# Reshaping a minibinder against a peptidase C39-like protein

Our target was a peptidase C39-like domain-containing protein from Bacillota: MRYYNQTNYPHVPYPTLTDLPELGRSDTTVRDAGCGLCASCMVVENMTGREFPLIDCLELSINVNANHSPGTDLTVLGPYIAERFDLDLVITDDPELLRAHLKKGYMAVACSAGDRPEEDYIGVFSHGGHFIAVVGIEEDGEHITVLDPSLMPDKYQEDGRRDKVIVNGNVLHTTMKVLAEDCRYREIKYYADGDFKKWLEQEEPDANKDRYFLFSPKASESR

Our starting point was this 63-residue minibinder: MKMTVKEYLEKYGKLEKIFEEFGLDDDVEVEVYEDAGMYWKVNKKNNTLHIYQGMRVVVVKLK

This is the structural model for those sequences.
């Protein structure tokens, strides 16, 4: 499978949250904030066989202002990717739609939510939110394969992770149950029109928005 | 790794306004580690602020 790891690009500029310079992310790199770019490139390339170089995805993200988020805003970038590659895109919080999508042989980007301290829950794919590529499902409709843009040595040996994910080279083996639980709640503080104080004061994020980005081939026009 | 707010500012030159907004003086201890993350949070159970500077995570106890 084609694989992009954001940690290989500490020198590639990818500024984020440029409207809120106080957050210190205006000089971030692909290593820092590129998980959405990497996951999108992996889904497009593995699903279509077409090239989508990381630098092209990065330039697209900036050109359409998808980089005004803590990472990449795939609700903004996703539709442009779909248009470029003649794909359909469905954005959903429903893991059953994801399961059905994968069973058709299609792929998705998932937005993992991270830790939920009130539940004593340790985030599987990140502590603070992360994009991953969900690239396959077995016939049982439950066992899945994932490509993680931030895979590093011992990442999945951490308590709260080690019993949930099997690492095999660049491919993670896990389950729809694990993924859905990790994506169940998301605290997202989008920028608030360049207002840092307003951003800090957001108390009720949209917990169920933009979980799964389901890419699929368009039906060919038939005549 | 643990360091003070002063040491963090000297090493990274970032988050000065955030530390100021939360009243975190130069001598306050922060914990720094590496993990994926995008979204800041306040953990109300232990009163800690979790700040994601890309792959660098900064954790500080509030008040």
């Amino acid at each position: 499978m084609r694989y992009y790891n954001q940690t290989n690009y500490p020198h590639v500029p990818y500024p984020t949250l440029t409207d809120l310079p106080e957050l210190g992310r205006s000089d971030t790199t692909v290593r820092d904030a590129g998980c959405g770019l990497c996951a999108s490139c992996m889904v497009v390339e593995n699903m279509t066989g077409r090239e989508f170089p990381l630098i092209d995805c990065l330039e697209l993200s900036i050109n359409v202002n998808a980089n005004h988020s803590p990472g990449t805003d795939l609700t903004v970038l996703g539709p442009y990717i779909a248009e470029r590659f003649d794909l359909d895109l469905v954005i959903t919080d429903d893991p059953e739609l994801l399961r059905a999508h994968l069973k058709k042989g299609y792929m998705a980007v998932a937005c993992s939510a991270g830790d939920r301290p009130e539940e004593d829950y340790i985030g599987v794919f990140s502590h603070g939110g992360h994009f991953i590529a969900v690239v396959g499902i077995e016939e049982d409709g439950e066992h899945i394969t994932v490509l993680d843009p931030s895979l590093m040595p011992d990442k999945y040996q951490e308590d709260g992770r080690r019993d949930k994910v099997i690492v095999n080279g660049n491919v993670l083996h896990t389950t729809m149950k694990v993924l859905a639980e990790d994506c169940r709640y998301r605290e997202i503080k989008y920028y608030a029109d360049g207002d840092f104080k307003k951003w800090l004061e957001q108390e009720e994020p949209d917990a169920n928005k933009d979980r799964y980005f389901l890419f699929s081939p368009k039906a060919s026009e038939s005549r | 790794m643990k360091m003070t707010v002063k040491e963090y500012l000297e090493k990274y030159g970032k988050l000065e306004k955030i530390f100021e907004e939360f009243g975190l003086d130069d001598d306050v201890e922060v914990e720094v580690y590496e993990d994926a993350g995008m979204y800041w949070k306040v953990n109300k159970k232990n009163n800690t602020l979790h700040i994601y500077q890309g792959m660098r995570v900064v954790v500080v106890k509030l008040k």

Every structure and every effect on binding here was computed, and none was measured.

Let's begin with the site. The binder's third strand lay against a target loop, making backbone hydrogen bonds to G128 and G129, with target P70 and H130 alongside. The binder's second helix met a hydrophobic patch at target F196 and L200, while the target's D27, R31 and R161 offered salt bridges. Each variant was built on the best design so far, which I'll call the incumbent.

## L15T and K41V

The binder bearing L15T and K41V was predicted to stick to the target far worse than the incumbent. Binder L15, in a loop, had only grazed target E22 and L23, while K41, on the third strand, had hydrogen-bonded to the backbone of target D115. Valine's side chain cannot make that bond, but with no reliable pose for the variant, neither mutation could be singled out.

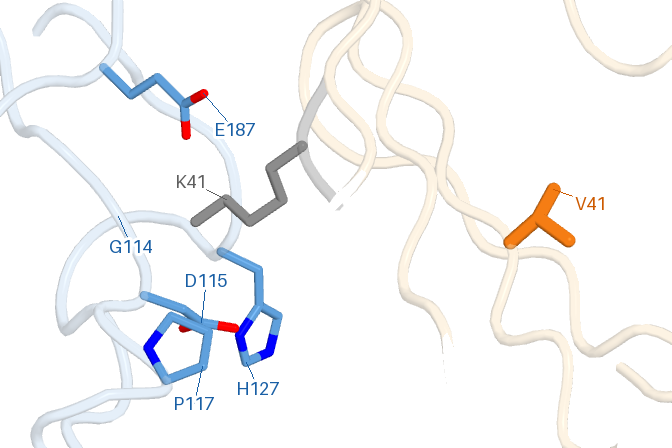
K41V, overlaid on the earlier pose, with the old side chain gray, the new one orange, and target residues including D115, P117 and E187 blue. Dashes in these pictures mark polar contacts in a single prediction; the text counts only contacts that most of the models share.

## K14D and M55D

With K14D and M55D, the predicted affinity fell. Both sat in binder loops: K14 had formed a salt bridge with target D27, and M55 had rested against target R31, S150 and M152. The variant could not be placed with confidence. Plausibly, one aspartate faced a like charge and the other gave up methionine's nonpolar packing.

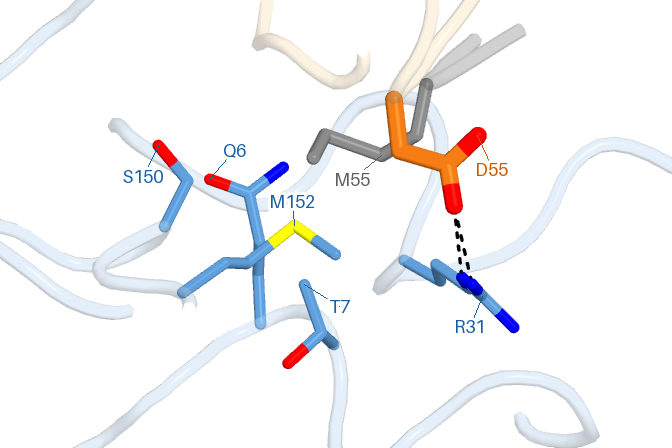
M55D beside target R31, S150 and M152.

## K14Q and W40H

The K14Q and W40H variant, set against the incumbent, was modelled as a roughly equivalent binder. Binder Q14 lost the salt bridge but touched target R25. On the third strand, H40 kept tryptophan's contacts with target L23 and W199 and added F196. New packing elsewhere, including binder L49 against target L200, may have offset the lost charge pair. The incumbent stayed.

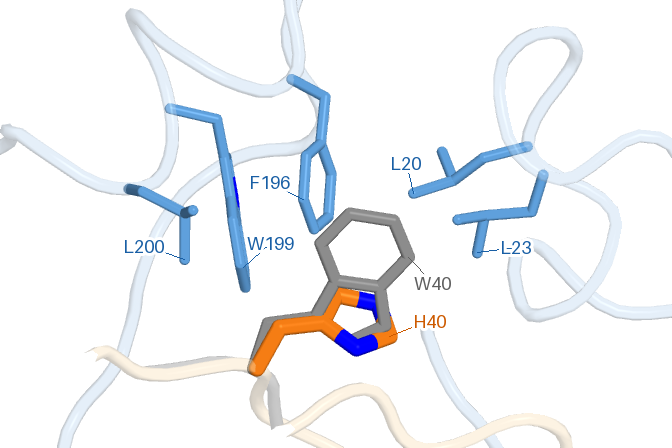
W40H among target L23, F196 and W199.

## M38V and N43D

M38V with N43D: predicted binding held about steady. On the third strand, binder M38 had reached target C35, P70, G129, H130 and F131. The shorter valine kept only target P70 and the backbone bond to G128, while binder D43 lay against target P117 just as asparagine had. Binder D35 and Y39 picked up target S126 and Y190, respectively. Methionine's long reach therefore seemed dispensable, though neither mutation was kept.

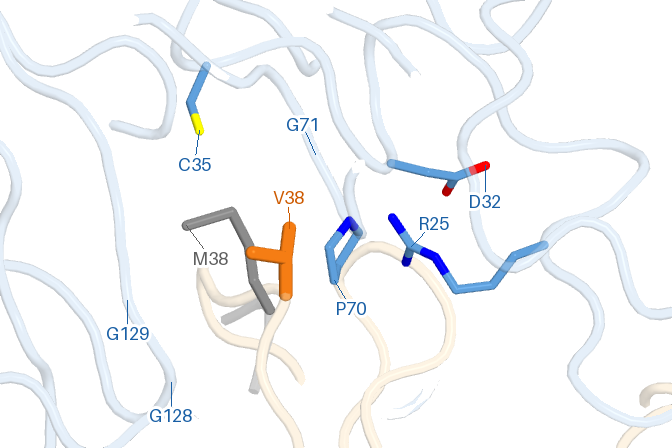
M38V near target C35, P70, G128 and G129.

## E34P and G37S

As for E34P and G37S, predicted binding suffered badly. Binder E34 had made a salt bridge from its loop to target R31, and G37, on the third strand, had brushed target G128 and G129. No dependable pose emerged. Proline removes the charge and constrains the backbone, while serine adds a side chain where room may have been scarce; either could have been responsible.

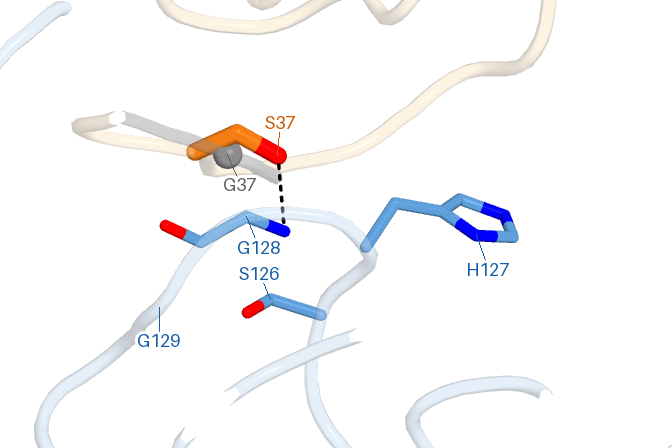
G37S alongside target S126, H127, G128 and G129.

## A36I and K41S

Here was the takeaway for A36I and K41S: computed binding deteriorated sharply. Binder A36, in the loop before the third strand, had nestled against target H130, and binder K41 had reached the backbone of target D115. Isoleucine may have been too bulky, or serine too short, but the placement was too uncertain to tell.

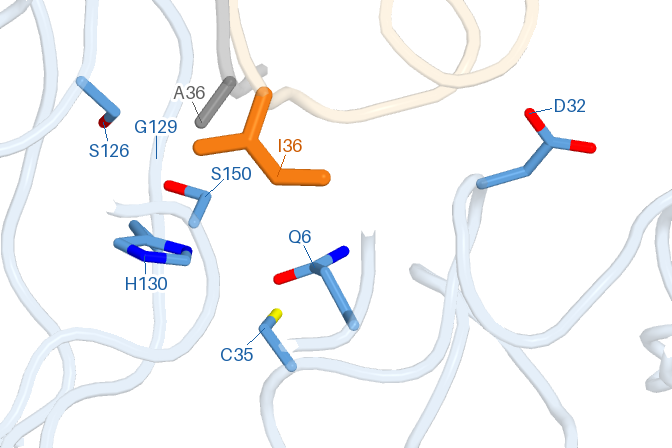
A36I near target G129, H130 and S150.

## D35Y and M38Y

The binder bearing D35Y and M38Y was expected to hold the target far less well than the incumbent. Binder D35, in a loop, had hydrogen-bonded to the backbone of target H127 and paired with target R161. Tyrosine removed that charge, and a second rigid ring may have fitted poorly where the binder's flexible M38 had lain. There was no trustworthy pose to check either idea against.

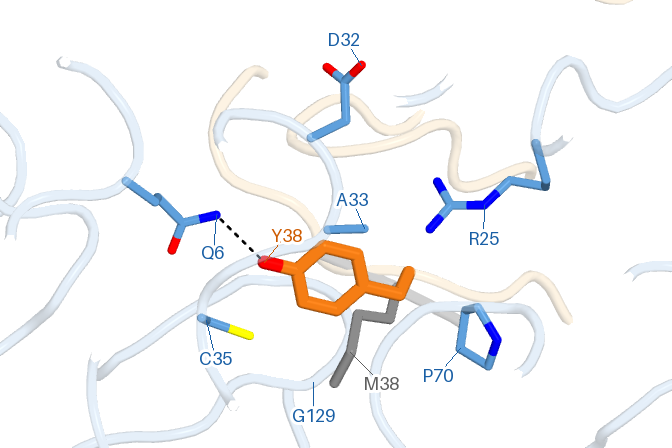
M38Y among target A33, C35, P70 and G129.

## I18M and A36L

With I18M and A36L, the modelled affinity fell steeply. Binder I18, on the second helix, had leaned on target F196, and binder A36 on target H130; the variant found no convincing position. A larger residue at 36 had now twice accompanied a large loss. That suggested a tight space, although each case included another mutation.

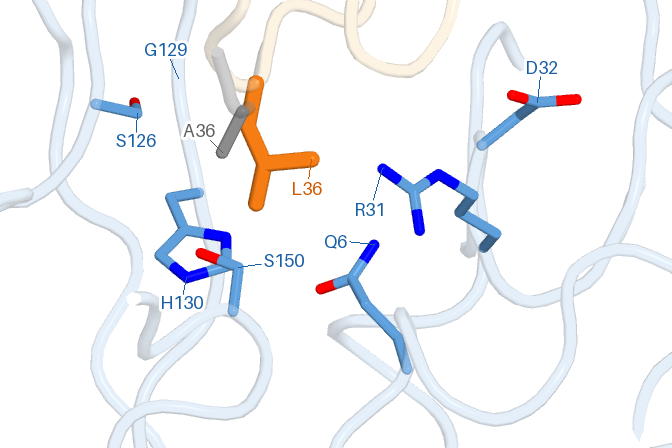
A36L beside target S126, G129 and H130.

## K41N and Q53D

Set against the incumbent, the K41N and Q53D variant was predicted to bind about equally well, and it was not carried forward. Binder N41 lost the bond to target D115 and only skimmed target H127 and R186. In a binder loop, Q53 had bonded to the backbone of target L23, whereas D53 made no lasting contact. Apparently neither hydrogen bond was essential, so losing lysine's bond could hardly explain the earlier setbacks alone.

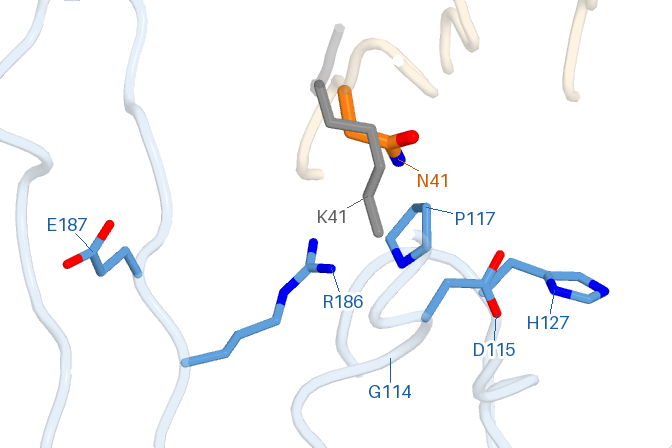
K41N near target D115, H127 and R186.

## K41S and M55Q

K41S with M55Q: predicted binding dropped far below the incumbent's. No clear pose remained to show what replaced the contacts with target D115 and with R31, S150 and M152. Both polar replacements for binder M55 had now fared poorly, hinting at a need for nonpolar packing. But serine at 41 had also appeared in an earlier large loss, so the cause stayed open.

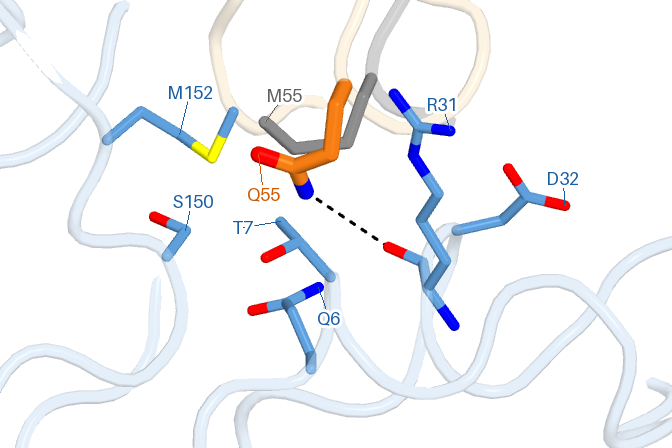
M55Q among target Q6, R31, S150 and M152.

## N43L and Q53D

When it came to N43L and Q53D, computed binding suffered. Binder N43 had touched target P117, and binder Q53 the backbone of target L23, but the new contacts could not be established. Since Q53D had been tolerated earlier, suspicion leaned toward leucine. Perhaps position 43 preferred a small polar residue, such as asparagine or aspartate.

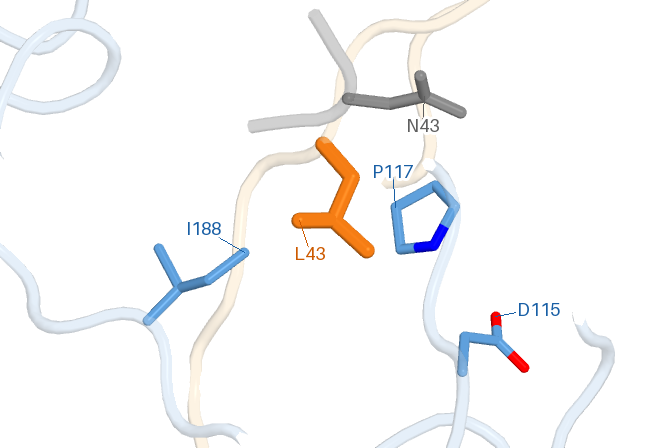
N43L beside target D115, P117 and I188.

## K14T and L15K

The takeaway for K14T and L15K was that predicted binding deteriorated. Threonine could not keep binder K14's salt bridge to target D27, and lysine put a charge where binder L15 had lightly touched target E22 and L23. The pose was unresolved. Glutamine had managed without that bridge, so its loss was probably not the whole story. The starting design remained the incumbent.

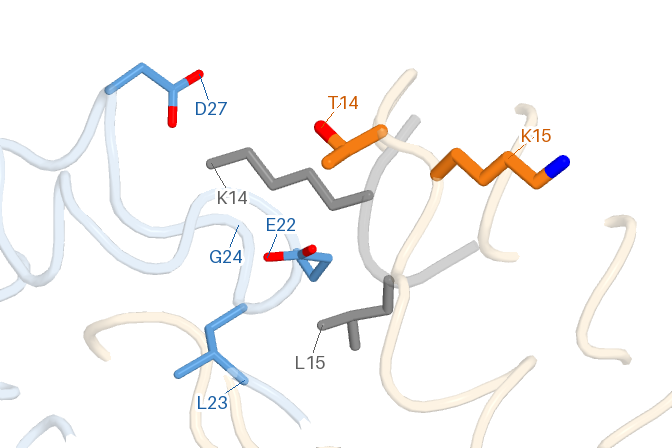
K14T and L15K, overlaid on the earlier pose, near target E22, L23, G24 and D27.

## Y39G and Q53E

The binder bearing Y39G and Q53E was predicted to stick far better than the incumbent, and it took over that role. On the third strand, binder Y39 had packed against target P70, G129 and I188 and made a backbone bond to G128; glycine kept no steady contact. Binder E53 lost glutamine's hydrogen bond and merely grazed target L23 and D32.

Elsewhere, binder M38 let go of target H130 and F131, and binder D35 came near a like charge, target E158. These contacts did not explain the gain. Glycine may have let the strand settle with less strain, but neither mutation was tested alone.

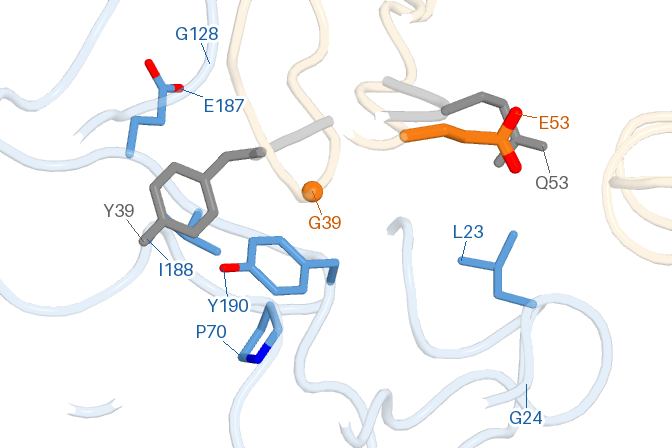
Y39G and Q53E with target L23, P70, G128 and I188.

## K17V and Y52L

With K17V and Y52L, the predicted affinity fell far below that of the new incumbent. Binder K17, on the second helix, had lain against target E22, and Y52, on the fourth strand, against target H127 and G128. The variant had no credible pose. Leucine may have been a poor substitute for a flat ring against that loop, or valine may have cost the helix reach and stability.

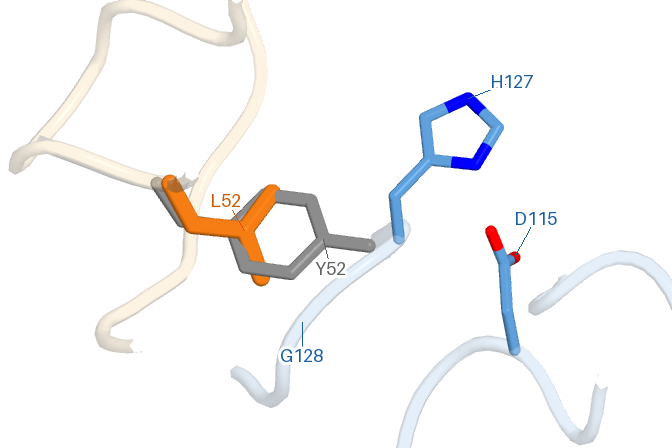
Y52L near target D115, H127 and G128.

## M38I and K41Q

The M38I and K41Q variant, set against the incumbent, was a stronger binder in the prediction, and both mutations were kept. Binder M38 had by then been packing only against target P70; isoleucine added target A33 and a backbone bond to G128. Binder Q41 traded lysine's contacts with target D115 and E187 for packing against P117 and I188.

Binder G37 also gained a backbone bond to target G129, and binder Y52 reached target I188. Isoleucine, like the valine tolerated earlier, favors strand geometry and may have steadied the pairing, though glutamine could share the credit.

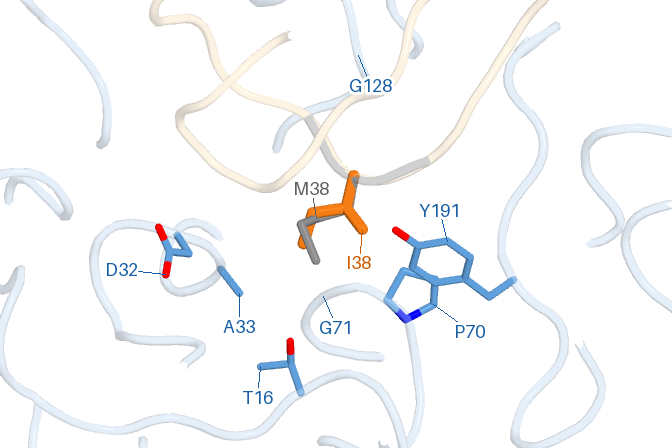
M38I among target A33, P70 and G128.

## The resulting design

The best design overall carried M38I, Y39G, K41Q and Q53E: MKMTVKEYLEKYGKLEKIFEEFGLDDDVEVEVYEDAGIGWQVNKKNNTLHIYEGMRVVVVKLK

It was predicted to bind far better than the start, with a confidently modelled interface.

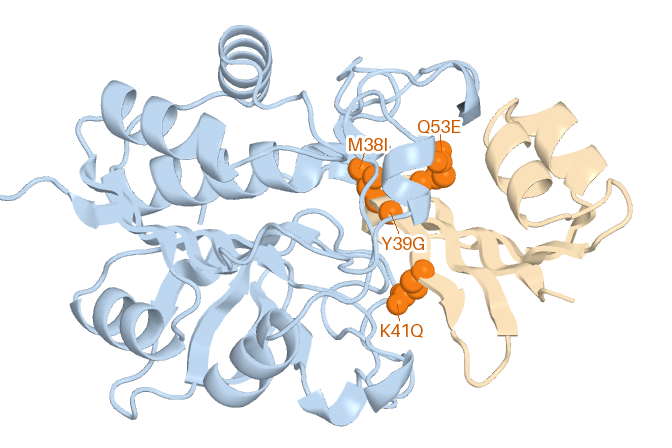
The whole final complex, with the target pale blue, the binder pale orange, and side chains that differ from the start as orange spheres.

## What this target wants

So what did the predictions favor? At the center, they favored a compact stretch at binder positions 36 to 38, hydrogen-bonded through its backbone to target G128 and G129. That meant alanine at 36, glycine at 37 and an aliphatic residue at 38, with isoleucine against target A33 and P70. Glycine at 39 and glutamate at 53 together brought the largest predicted gain, despite making little contact.

Around that center, the favored design kept nonpolar or aromatic side chains: binder I18 on target L23 and F196, W40 on target Y191 and W199, Y52 on target H127, and M55 on target M152. Binder K14, E34, D35 and K45 supplied opposite charges for target D27, R31, R161 and D120, respectively. Near target P117, glutamine suited binder position 41, and a small polar residue suited 43.

The predictions disfavored variants with bulk at binder position 36, tyrosines at 35 and 38, valine or serine at 41, leucine at 43, or polar residues at 15 or 55, as well as the pairs E34P with G37S and K17V with Y52L. Every mutation came with a partner, so treat each warning about a single position as an inference.